# A minibinder against a carboxymuconolactone decarboxylase-like protein

The starting design is a 63-residue minibinder that lays its second and third helices against a mostly helical patch of its target, a carboxymuconolactone decarboxylase-like domain-containing protein from Deinococci.

Target: MPTRSVKPKKPHRKGKAPQPQVNVGSTPQPTAWVRVPLESEVPEDVQALFGKFREKTGFVPNVARNFALMPEHFLRWFRYYDFLMRNEEHSQLSRREREMIAVVVSAANHCEYCLASHSAYLREITGDPVLPEVLAANYRRAHLGPRELALCDFAHKMTHDSAAMTLEDVQVLRSLGLSDPAIFEAAQVAAMFNFTNRLANALGWVPNEVYYRQAREYGEPQG

Starting binder: MTEAEGVAKFKAEFRGIMERAFAAHPELPEEVKANLRKLFDEIKTNEDIKALLGVMRYFGLID

Modelled complex:
Amino acid sequence: MPTRSVKPKKPHRKGKAPQPQVNVGSTPQPTAWVRVPLESEVPEDVQALFGKFREKTGFVPNVARNFALMPEHFLRWFRYYDFLMRNEEHSQLSRREREMIAVVVSAANHCEYCLASHSAYLREITGDPVLPEVLAANYRRAHLGPRELALCDFAHKMTHDSAAMTLEDVQVLRSLGLSDPAIFEAAQVAAMFNFTNRLANALGWVPNEVYYRQAREYGEPQG
Amino acid sequence: MTEAEGVAKFKAEFRGIMERAFAAHPELPEEVKANLRKLFDEIKTNEDIKALLGVMRYFGLID
Repeated sequence: MPTRSVKPKKPHRKGKAPQPQVNVGSTPQPTAWVRVPLESEVPEDVQALFGKFREKTGFVPNVARNFALMPEHFLRWFRYYDFLMRNEEHSQLSRREREMIAVVVSAANHCEYCLASHSAYLREITGDPVLPEVLAANYRRAHLGPRELALCDFAHKMTHDSAAMTLEDVQVLRSLGLSDPAIFEAAQVAAMFNFTNRLANALGWVPNEVYYRQAREYGEPQG
Repeated sequence: MTEAEGVAKFKAEFRGIMERAFAAHPELPEEVKANLRKLFDEIKTNEDIKALLGVMRYFGLID
């Protein structure tokens, strides 16, 4: 069998690194198992949102490209997801806590997309490139304080065996000082990632490669 | 015995056990002990009892 010819991509100019492609045989791998619409095929309000993603981060998340096959569903999911995960004024959980739940749930569901993206966000928020790795591998080894450990236990149990949740699970969080809105919020974050993980896994969503590279240096927390 | 009578009996008998467990676990934060006392005082049903015992086991305060 002849060896595969691997030619490097044309070098880019200073300022913006090219997005590498995973070379699986002779063609790039698609980002989903179902159709991903061309950007010109999605409605103008979705295109505008893609523009905002480019402005803010320099790329369009593949979740947005893939989900835009159903643009009205995408916009409603994104509005709820974005509020849930990014608001500060109406949240009883820190951004760190919400992203820790995302990582623990996504690791438990083996969701490559959500684990890659939310590990990257957690690296940015904390300035700690190691913490998301330990959370994903075994969050009990992350040296978490009691509140964060209990949030991870709650989200993990909800993910593996939601029918077995009992009043005890809620009372553990109460005993650690979480208010009822905070407990409700923790359940919503875990439920959102169970929803999104299963959607991504069912439809073969591939994360942007940049999520694997960003925020890999120790640094100042970003949130 | 009614549920209310069983709950009252549990609360009368278990408070001392709970406080001895707190004393045996100085590593448990005082805020958690205070919150557990509040949950104990709020017990009204057998389900509440089961939940309190579960929380105490979660923290390793009872077997």

Residues numbered above 100 belong to the target, and the rest to the binder. The binder's helix 2 gathers around Ser175, while helix 3 runs from Leu167 past Gln171 and Val172 to Leu176 and Asp153. All structures and changes in binding here come from computation, not experiment. Each variant is compared with the parent, the best design up to that point.

## The ends of helix 3

Asp48 only grazes Leu167, so what does D48F do? The edit is predicted to diminish binding, and the parent stays. Phe48 does rest against Leu167, so the contacts leave the loss unexplained.

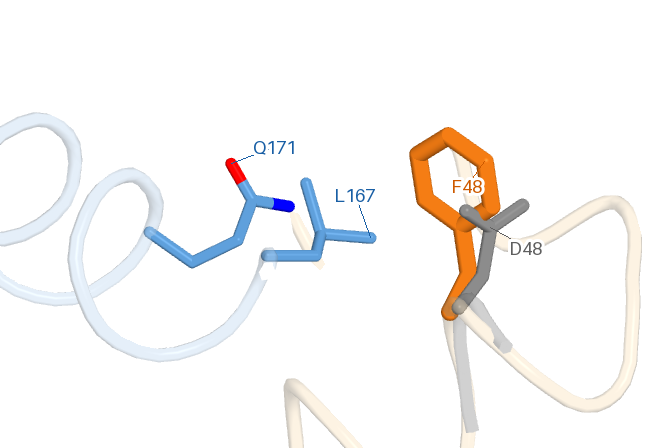
D48F near Leu167 and Gln171, with the old side chain gray, the new one orange and target residues blue. These views use one predicted model apiece and draw its polar contacts as dashes; the text goes by what most predictions agree on, which may be fewer bonds.

Tyr58 hydrogen-bonds to Asp153 and touches Val172, while Phe59 lies against Leu176. What if Y58F and F59Y move the hydroxyl from one ring to the other? Predicted binding diminishes. Tyr59 gains a hydrogen bond to Ser175 but leaves Leu176, and Phe58 cannot bond to Asp153. Either loss could outweigh the gain.

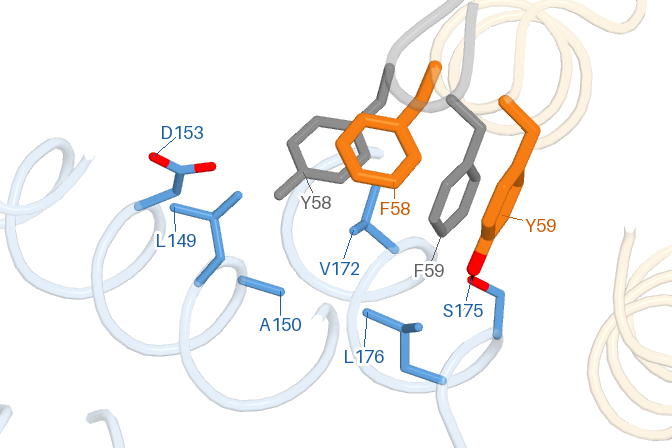
Y58F and F59Y, with Asp153, Val172, Ser175 and Leu176.

## Where the two helices meet the target

How does the design take L36Y, at a leucine touching Ser175, together with Y58E, at the tyrosine bonded to Asp153? The pair is predicted to diminish binding sharply, and no reliable pose emerges. Glutamate might be repelled by Asp153, or Tyr36 might crowd the interface.

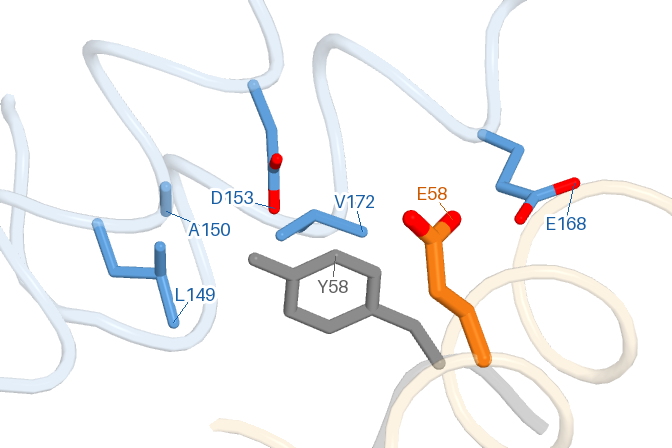
Y58E laid onto the parent's pose, near Asp153 and Val172.

Glu31 brushes Gly177, and Leu39 spans Gln171, Arg174 and Ser175. What follows from E31A with L39Q? Binding is predicted to diminish greatly, with the binder's placement uncertain. Making the well-packed Leu39 polar is a plausible cause, though the edits are not separated.

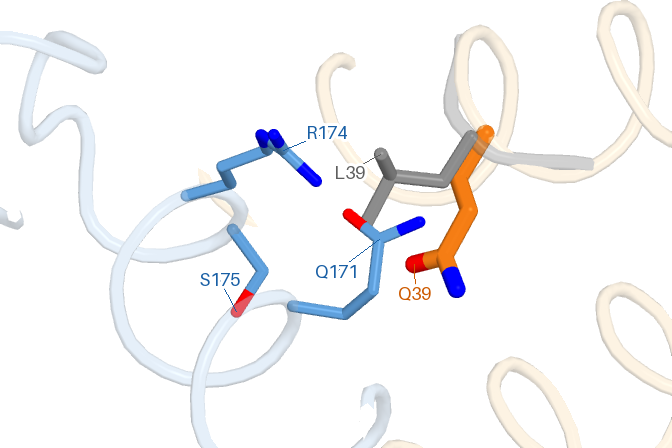
L39Q beside Gln171, Arg174 and Ser175.

What about D48E and F59H, replacing the aspartate that grazes Leu167 and the phenylalanine on Leu176? Together they are predicted to boost binding, and this variant becomes the parent. The longer Glu48 reaches Leu167, and Ala51 adds contact with Glu168. His59 hydrogen-bonds to Ser175 while staying on Leu176, which Tyr59 did not manage. Its compact polar ring seems to suit both neighbors, though either edit may supply the gain.

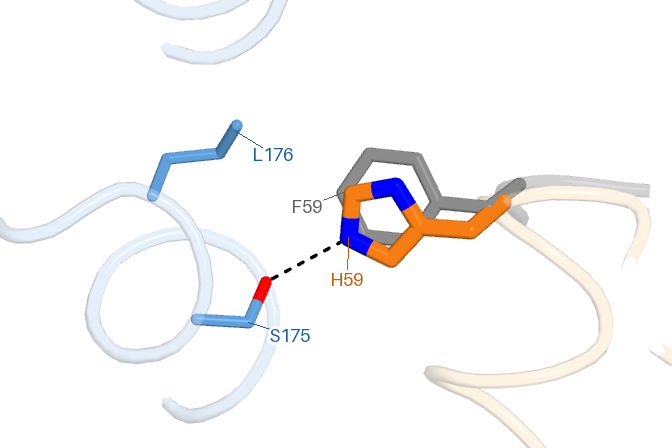
F59H with Ser175 and Leu176.

Asn35 hydrogen-bonds to the backbone of Ser175, and Gly54 skims Glu168. Where do N35Y and G54N lead? They are predicted to diminish binding severely, and the model finds no trustworthy arrangement. Tyrosine lacks the amide that made the backbone bond, and both edits add bulk that may not fit.

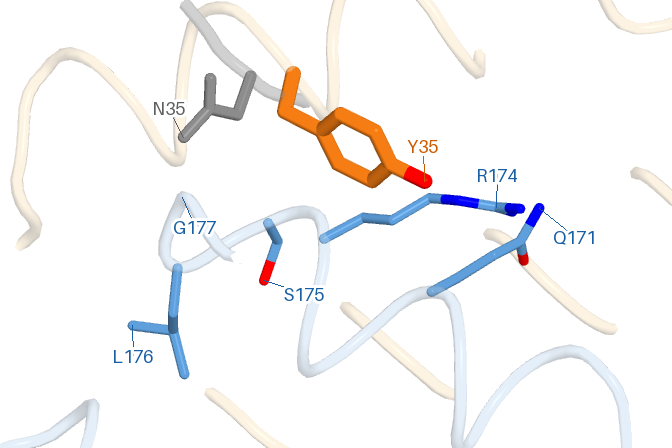
N35Y near Arg174, Ser175, Leu176 and Gly177.

## The surface from Leu167 to Ser175

Ala51 sits against Leu167 and Glu168, and Leu39 against Gln171, Arg174 and Ser175. What happens with L39K and A51Y? Expected binding diminishes steeply. Lys39 keeps only a faint touch on Gln171, while Tyr51 retains alanine's partners. Glu47 and Glu48 leave Leu167 as Pro29 meets Pro146 and Val32 settles on Leu176, suggesting that the binder has tilted.

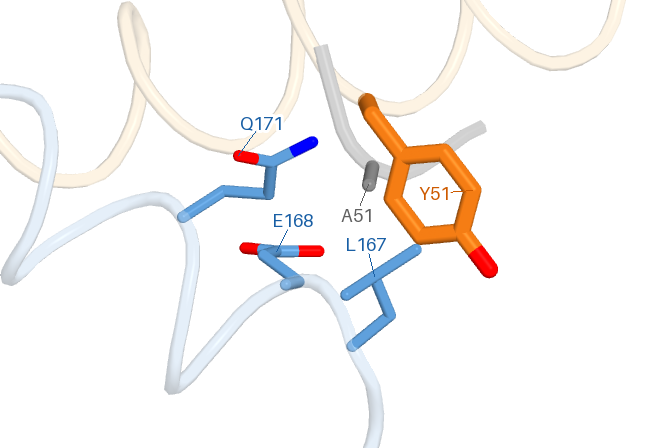
A51Y with Leu167, Glu168 and Gln171.

Leu36 rests on Ser175, and Glu48 on Leu167. How do L36V and E48R fare? The prediction is for greatly diminished binding. Val36 hardly reaches Ser175. Arg48 still touches Leu167 but brings a positive charge close to Arg174, a likely source of repulsion.

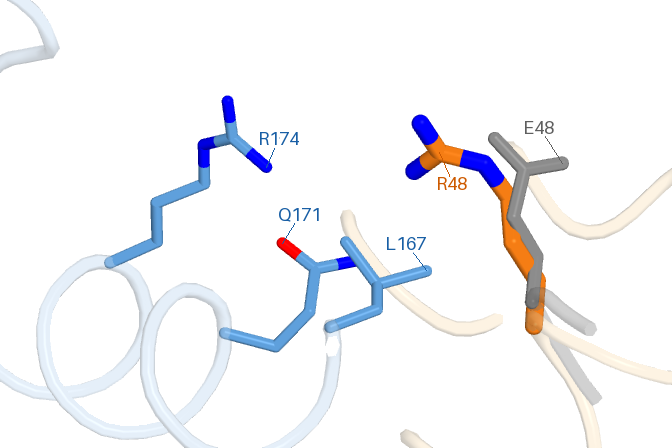
E48R near Leu167, Gln171 and Arg174.

What does G54H alone do at the glycine that skims Glu168? It is predicted to diminish binding. His54 lies against Glu168 and hydrogen-bonds to it, and Ala51 picks up Gln171, but Tyr58 loses its bond to Asp153. A side chain here may nudge the helix, buying one interaction at the cost of another.

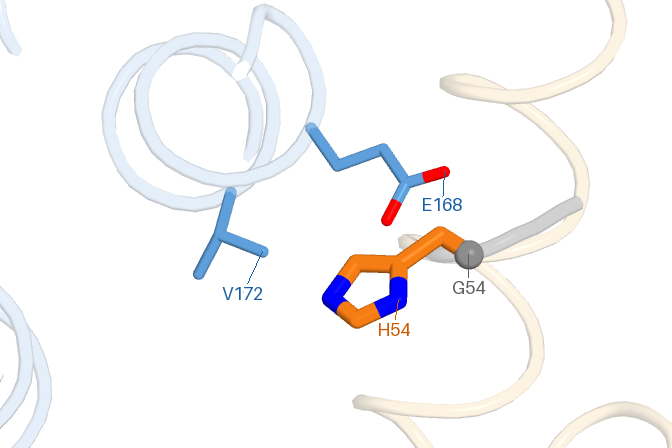
G54H beside Glu168 and Val172.

Val32 lightly touches Ser175 and Leu176, and Ala51 nestles against Leu167 and Glu168. What comes of V32Y with A51Q? Modelled binding is much diminished, and no dependable pose remains. Both side chains grow, so crowding is possible at either site.

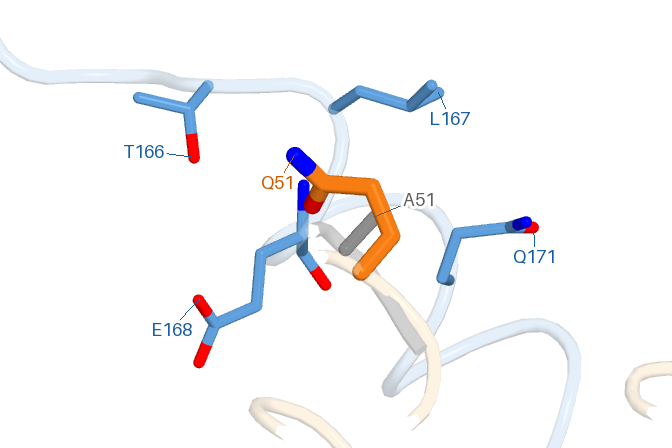
A51Q near Leu167, Glu168 and Gln171.

And G54D, again at the glycine facing Glu168? This edit is predicted to diminish binding strongly. Asp54 presses against Glu168, acid beside acid, and Ala51 loses its contact with that residue. Repulsion on top of added bulk would explain why aspartate fares worse than histidine.

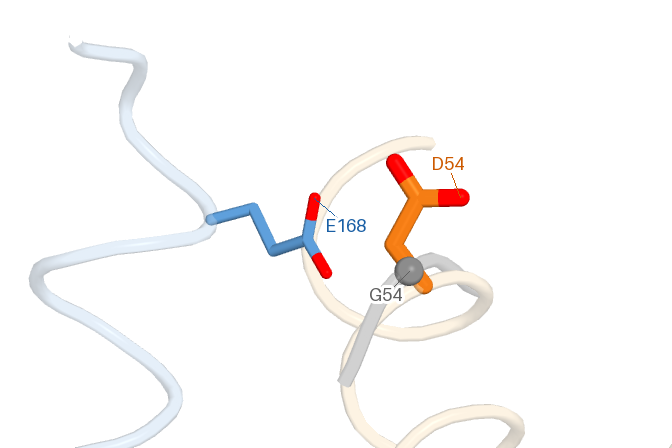
G54D next to Glu168.

Val55 lies on Gln171 and Val172, while Glu31 just reaches Gly177. What is the effect of E31T and V55N? Binding is predicted to diminish by a wide margin. Thr31 has no lasting target contact. Asn55 stays on Val172 and hydrogen-bonds to Ser175 and the backbone of Gln171. Burying an amide means stripping away its water, a cost these bonds may not repay.

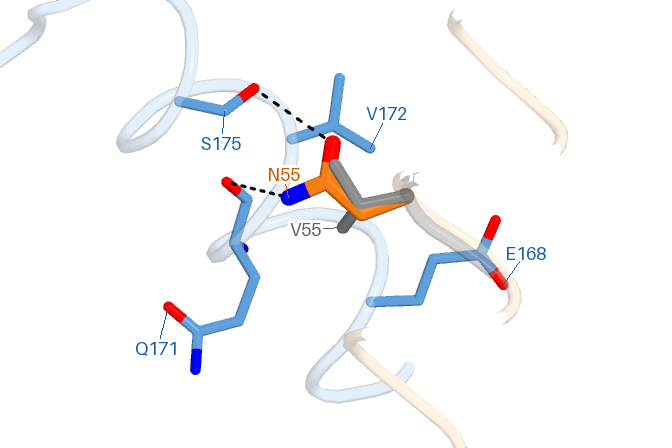
V55N among Glu168, Gln171, Val172 and Ser175.

## Around Asp153, Ser175 and Leu176

What does Y58W make of the tyrosine that bonds to Asp153 and touches Val172? The edit is predicted to boost binding and is carried into the new parent. Trp58 keeps both interactions and spreads onto Pro146, Leu149, Ala150 and Leu176. Its broad indole appears to fill a nonpolar pocket while its NH serves Asp153.

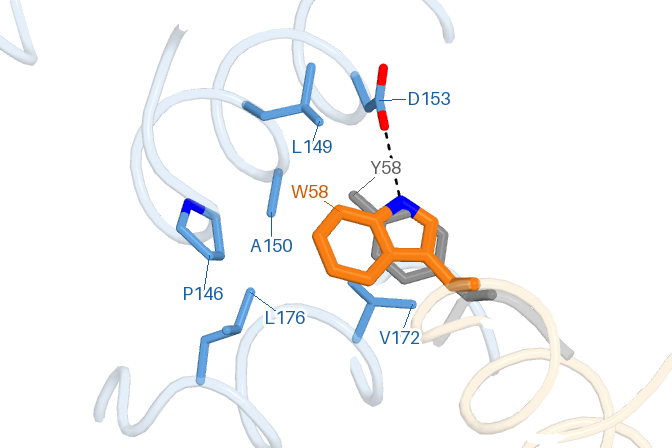
Y58W among Pro146, Leu149, Ala150, Asp153, Val172 and Leu176.

How does L39H play out at the leucine covering Gln171, Arg174 and Ser175? Here computed binding diminishes drastically. His39 keeps Arg174 and Ser175 but loses Gln171. With glutamine and lysine also appearing in losing variants, this lone edit suggests that the position needs leucine's nonpolar shape.

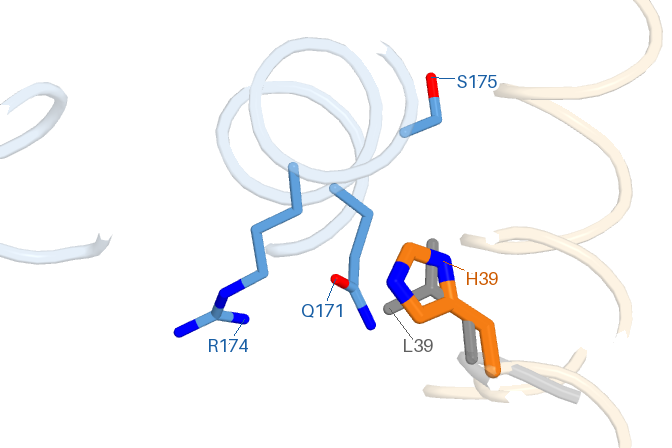
L39H with Gln171, Arg174 and Ser175.

Pro29, in a loop, has no stable target contact, and Leu36 touches Ser175. What do P29A and L36V bring? The combination is predicted to boost binding, and both edits join the parent. Ala29 stays clear of the target and Val36 only brushes Ser175, so contacts do not explain the gain. Valine is evidently tolerated here, which points toward Arg48 as the trouble in the earlier pairing.

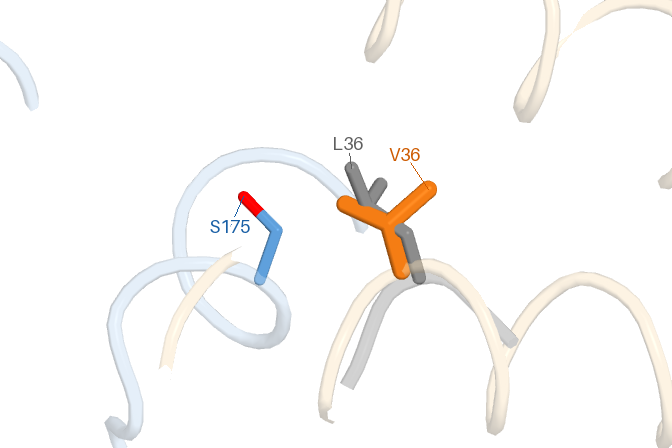
L36V beside Ser175.

Glu47 rests on Leu167, while His59 bonds to Ser175 and touches Leu176. What results from E47D and H59R? These edits are predicted to diminish binding heavily, leaving the pose unresolved and the parent unchanged. Aspartate may be too short for Leu167, or arginine too long for histidine's site.

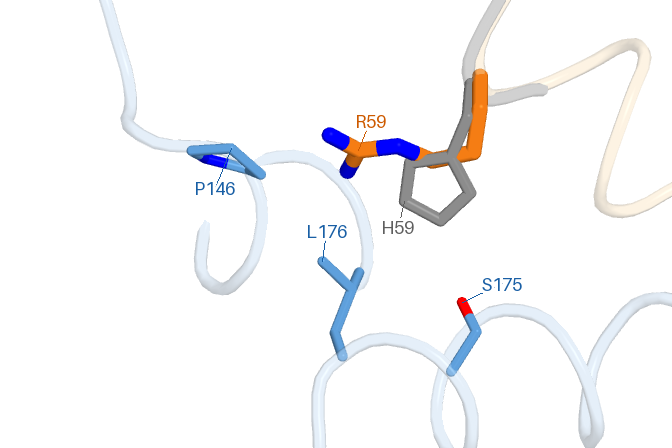
H59R near Pro146, Ser175 and Leu176.

## The interface as a whole

The best design carries P29A, L36V, D48E, Y58W and F59H. It is predicted to bind far better than the starting design, with a confidently modelled interface.

Final binder: MTEAEGVAKFKAEFRGIMERAFAAHPELAEEVKANVRKLFDEIKTNEEIKALLGVMRWHGLID

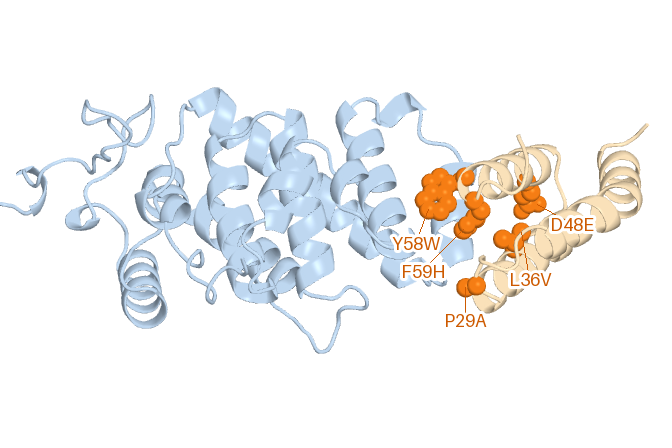
The final complex, with the target pale blue, the binder pale orange and the changed side chains as orange spheres.

The predictions favor a large aromatic hydrogen-bond donor at binder position 58, with tryptophan filling the pocket beside Asp153. They favor Leu39 across Gln171, Arg174 and Ser175. On the less direct evidence of paired edits, they also favor nonpolar Val55 on Val172, Asn35 bonding to the backbone of Ser175, His59 bridging Ser175 and Leu176, and glutamates at 47 and 48 reaching Leu167. Small residues suit positions 51 and 54, where helix 3 passes Glu168.

They disfavor polar replacements at 39 and 55, added bulk at 51 and 54, and like charges next to Glu168 or Arg174. Against this target, a new hydrogen bond looks most useful when the existing packing and bonds survive alongside it.